The target is a STAS domain-containing protein from a Gemmatimonadota bacterium, and the sequence may cover just one of its domains.

Target sequence: MAIQVNWTRNSGVLVAKPVGRVYSSDYLDWQSELESGISPDDRKLVVDFEQVPYLSSAGLRILLITAKRFTGPDHAFCVCALTRPVRKVLAASGFDALVSVYESAEEAVAAIA

Starting binder, a 68-residue minibinder: SEVRRAMEELERVMEEAITAAADEVERELYERGLEPGEFTKDELVDEKLAKNPRYREALERLKKALEQ

The target's site includes a polar, aromatic patch (Y23, S24, S25, Y54, S56, S57), a helix with nonpolar L60, L64 and I65 beside basic R61 and K68, and a stretch from A92 to L98. Binder helix 2 mainly meets the patch, helix 1 the helix, and helix 3 the last stretch.

All structures and binding outcomes here are computed predictions, and none comes from an assay. Each mutant is compared with the template, the best design so far. Mutations are always in the binder.

## Mutant 1

M7->I with D42->Q scores far below the template. In helix 1, I7 reaches target L64 but gives up A67 and T71. In helix 2, the longer Q42 keeps a hydrogen bond to target S24 but loses the one to its backbone, along with contact with S56. Either mutation could be responsible.

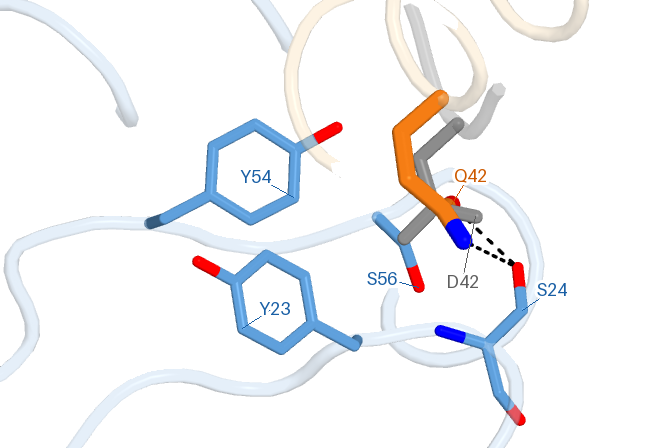
D42->Q near target Y23, S24, Y54 and S56, with the old side chain gray, the new one orange and target residues blue. Only one of the repeated predictions is pictured each time, with dashes for its possible hydrogen bonds; a bond that most other predictions lack is treated as absent in the text.

## Mutant 2

E8->I leaves predicted affinity about unchanged, and is not kept. Both side chains rest against target K68, suggesting that this helix 1 contact does not depend on charge here.

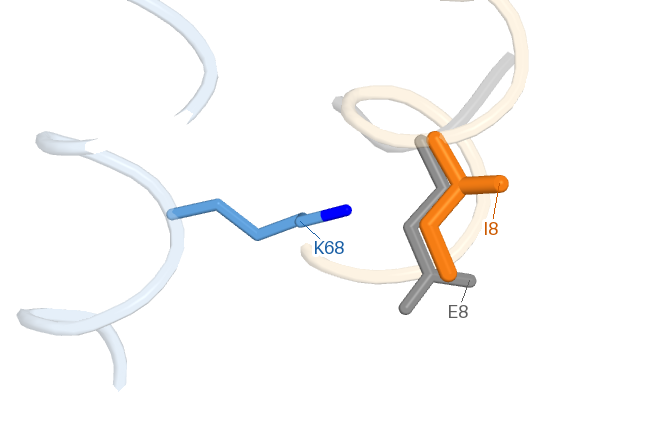
E8->I beside target K68.

## Mutant 3

The combination of I18->H, F39->K and A50->R is predicted to bind worse. H18 trades packing against target S57 for a hydrogen bond to S24, while K39 and R50 keep their predecessors' partners. Binder D46 loses its hydrogen bond to target Y54. Added positive charge may suit this partly basic site poorly, but no mutation is isolated.

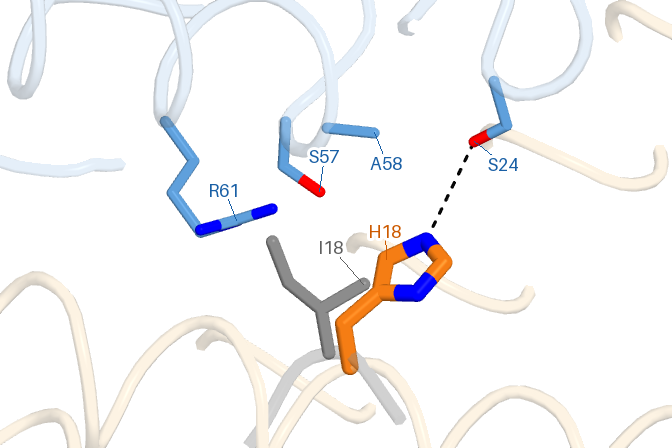
I18->H among target S24, S57, A58 and R61.

## Mutant 4

With E11->P, predicted affinity decreases sharply. P11 still touches target L64 and I65, and the salt bridge to R61 passes to binder E15. Proline probably distorts helix 1, since binder R4 loses its hydrogen bond to the target K68 backbone and binder M7 leaves target A67 and T71.

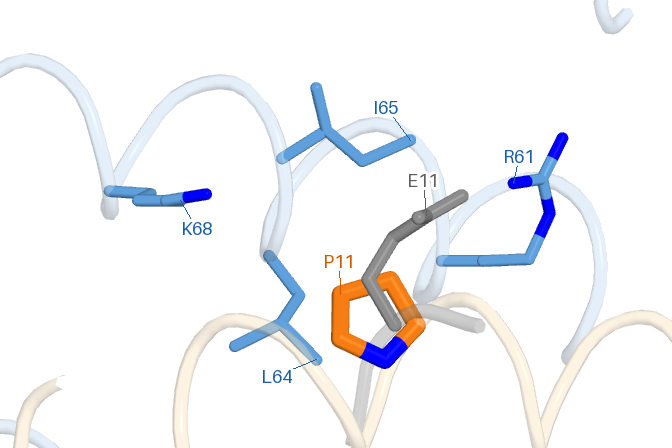
E11->P near target R61, L64, I65 and K68.

## Mutant 5

M7->T scores below the template. Methionine spans target A67, K68 and T71, whereas threonine reaches only K68, and binder R4 and E8 lose contacts with that lysine. Both replacements at position 7 are shorter and beta-branched, so a long, flexible side chain seems to fit best.

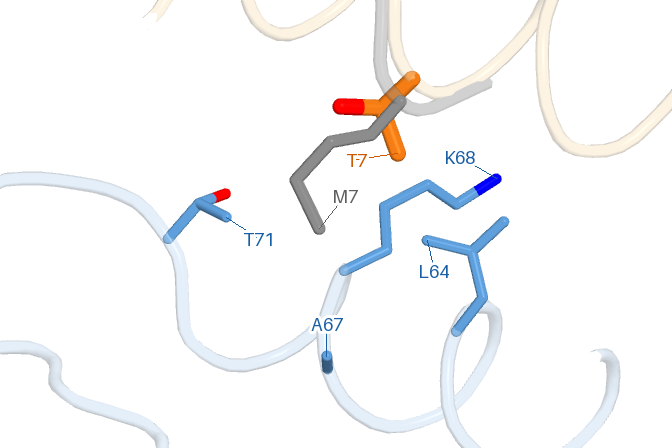
M7->T near target L64, A67, K68 and T71.

## Mutant 6

L59->Y is predicted to bind much worse. In helix 3, tyrosine retains contact with target G94 and L98 and adds a hydrogen bond to the G94 backbone, but binder K63 parts from target A97. The ring may be too bulky for this spot.

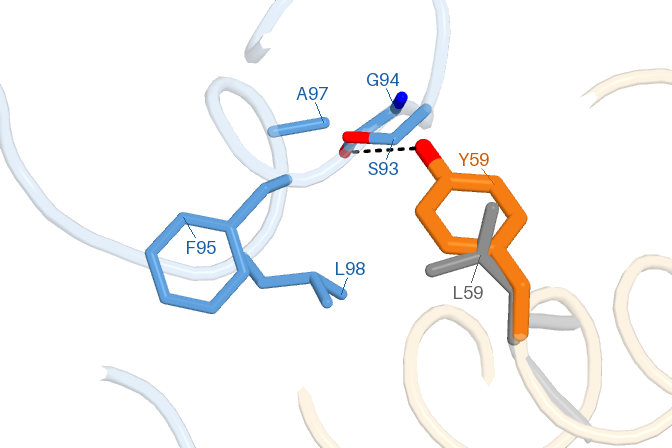
L59->Y near target S93, G94, F95, A97 and L98.

## Mutant 7

F39->L increases predicted affinity and becomes the template. Like phenylalanine, leucine lies against target Y23 and Y54 from helix 2. It may fit those rings more comfortably, though the unchanged contacts do not explain the gain.

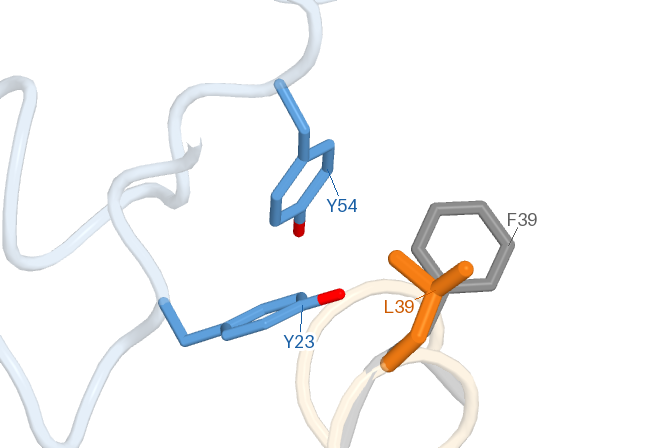
F39->L beside target Y23 and Y54.

## Mutant 8

Together, I18->Y and E38->Y score far below the template. No reliable binding arrangement emerges. In the template, I18 touches target S57 and R61, while E38 lies against Y23 and hydrogen-bonds to S25. Either large ring could crowd these contacts.

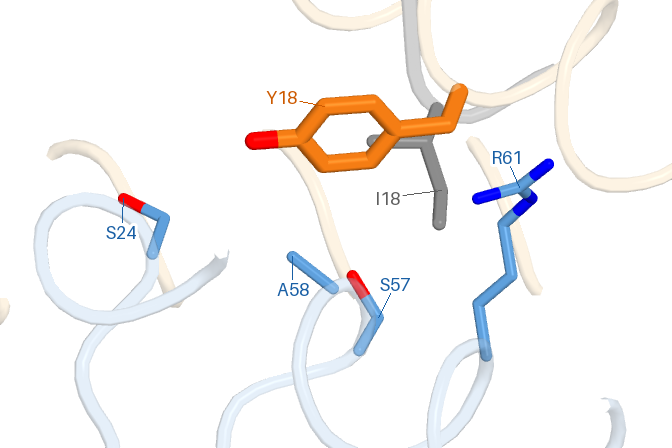
I18->Y near target S24, S57, A58 and R61.

## Mutant 9

The mutant carrying E11->A, D42->N and L66->Q is predicted to bind better, and all three are carried forward. A11 gives up the salt bridge to target R61 but hydrogen-bonds to it through the binder backbone, while binder E15 and E8 form salt bridges with target R61 and K68. N42 bonds to both the side chain and backbone of target S24. In helix 3, Q66 stays against target L98 and adds a hydrogen bond to its backbone.

The credit cannot be divided. Still, alanine favors helices, so this result supports the idea that proline at 11 hurt through backbone distortion.

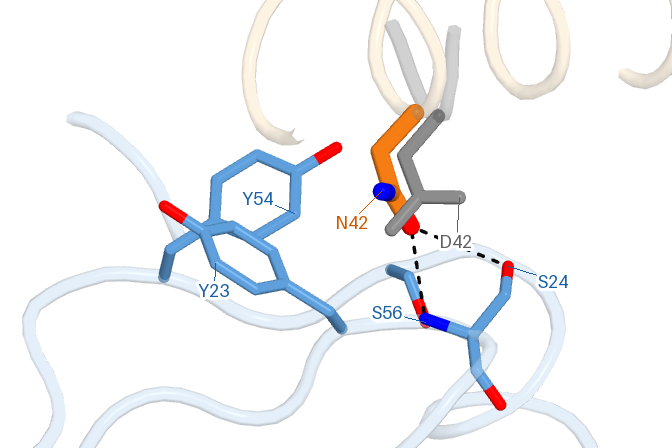
D42->N among target Y23, S24, Y54 and S56.

## Mutant 10

R4->L with K63->D brings a large decrease in predicted affinity. The binder cannot be placed with confidence. Leucine removes a positive charge near target K68, which might be expected to help. At 63, a short, charged aspartate replaces a lysine lying against nonpolar target L98, a possible source of the loss.

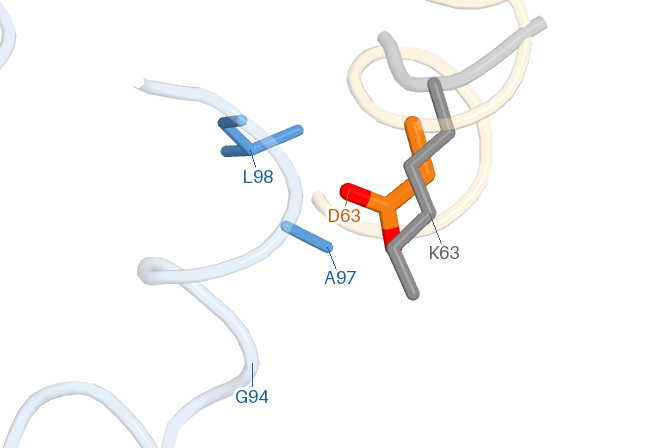
K63->D laid onto the earlier design's pose, near target G94, A97 and L98.

## Mutant 11

L59->V scores far below the template. Valine touches target S93 instead of G94 and L98, and binder Y55 loses its hydrogen bond to the S93 backbone. With tyrosine also disfavored, position 59 appears to need leucine's size and shape.

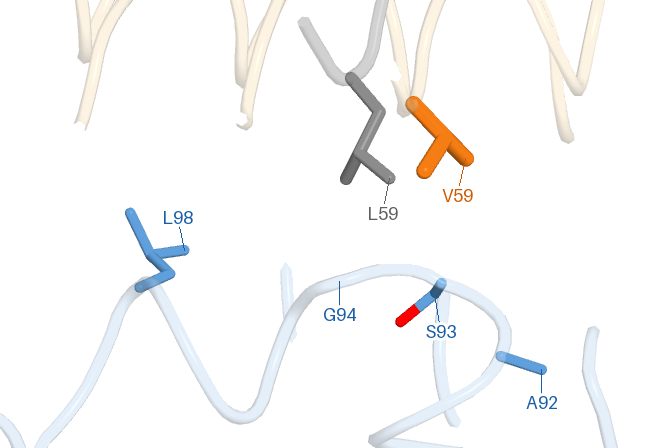
L59->V near target A92, S93, G94 and L98.

## Mutant 12

Pairing E15->R with E43->Q is predicted to bind far worse. The modelled complex is too uncertain to give contacts. R15 replaces the salt-bridge partner of target R61 with a like charge, making repulsion plausible. Q43 neutralizes a helix 2 residue that lies against target Y54 in the template.

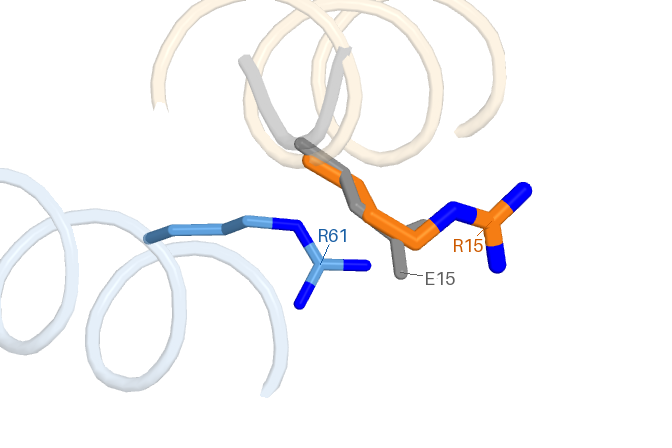
E15->R laid onto the earlier design's pose, beside target R61.

## Mutant 13

Predicted affinity decreases steeply with Y55->H. Histidine still touches target S93 from helix 3, but neither it nor binder R56 keeps a hydrogen bond to the S93 backbone. The smaller ring probably lacks the reach of tyrosine's hydroxyl.

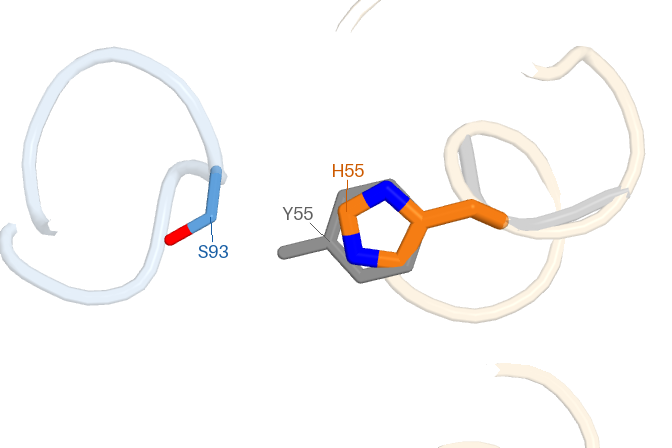
Y55->H beside target S93.

## Mutant 14

E8->D with E43->Q scores above the template and replaces it. D8 preserves the salt bridge with target K68, and Q43 stays against Y54. Binder R4 and R56 gain hydrogen bonds to target T71 and the A92 backbone, perhaps through a small shift in fit. Neither mutation can be credited alone, but the tolerance of Q43 points to E15->R as the likelier problem in mutant 12.

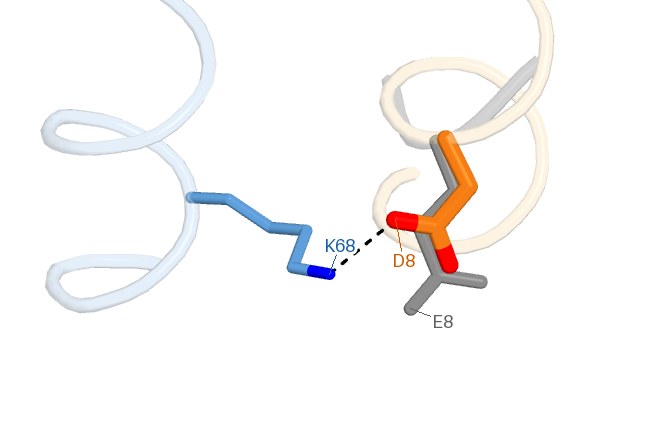
E8->D beside target K68.

## Mutant 15

L39->E is predicted to bind worse. Glutamate keeps contact with target Y23 and Y54, and even adds a salt bridge to R21 and a hydrogen bond to Y23. These may not repay the cost of stripping water from a charge against two aromatic rings, a reading that also fits K39 in mutant 3.

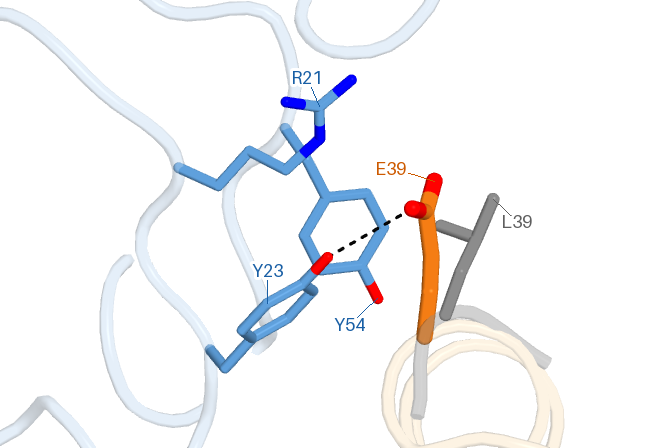
L39->E near target R21, Y23 and Y54.

## Mutant 16

R4->L alone scores about level with the template, which stays in place. Leucine loses arginine's hydrogen bonds to target T71 but rests against both K68 and T71, so those bonds seem dispensable. This makes K63->D the stronger suspect in mutant 10, although the template has since changed.

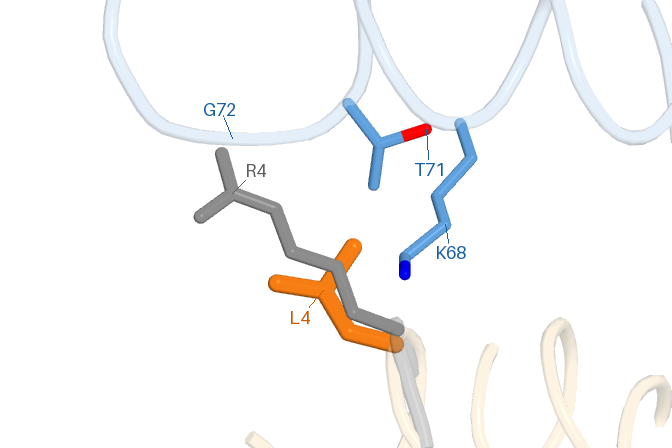
R4->L near target K68, T71 and G72.

## Mutant 17

With Y55->T and L59->N, predicted affinity decreases greatly. No dependable pose is found. Threonine is probably too short to bond to the target S93 backbone, and asparagine puts a polar group where leucine met G94 and L98. Their separate effects are unknown.

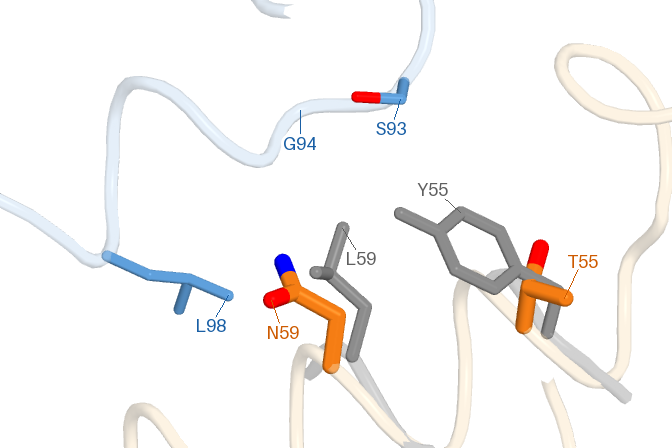
L59->N and Y55->T laid onto the earlier design's pose, near target S93, G94 and L98.

## The final design

Mutant 14 is the overall best, carrying E8->D, E11->A, F39->L, D42->N, E43->Q and L66->Q. It is predicted to bind far better than the starting binder, with a confidently modelled interface.

Final sequence: SEVRRAMDELARVMEEAITAAADEVERELYERGLEPGELTKNQLVDEKLAKNPRYREALERLKKAQEQ

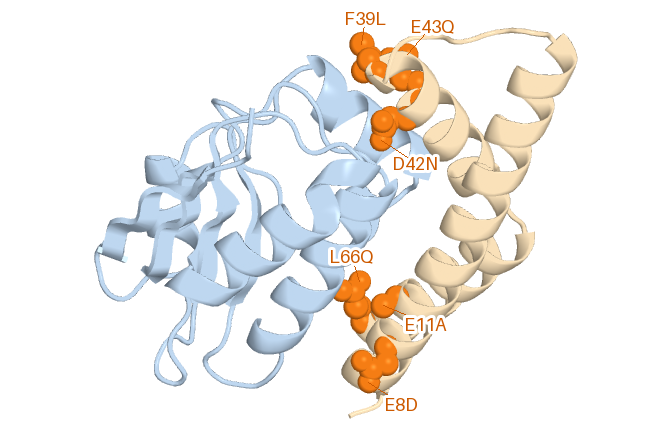
The final complex, with the target pale blue, the binder pale orange and side chains that differ from the start as orange spheres.

On binder helix 1, the predictions favor a long, flexible M7 across target L64, A67, K68 and T71, and an intact helix through position 11. An acid at 15 appears to suit target R61, while positions 4 and 8 tolerate nonpolar replacements.

On helix 2, they favor leucine at 39 against target Y23 and Y54, over phenylalanine or a charged residue. Short polar side chains, N42 and D46 in the final design, supply hydrogen bonds to target S24, Y54 and S57.

On helix 3, they favor tyrosine at 55 to reach the target S93 backbone, and leucine at 59 against G94 and L98.

The predictions argue most clearly against proline at 11, a shorter residue at 7 or 55, and resizing 59. Evidence against arginine at 15, aspartate at 63 and tyrosine at 18 or 38 comes only from combined mutations. At 39 and 59, an extra polar bond does not make up for what appears to be a poorer nonpolar fit.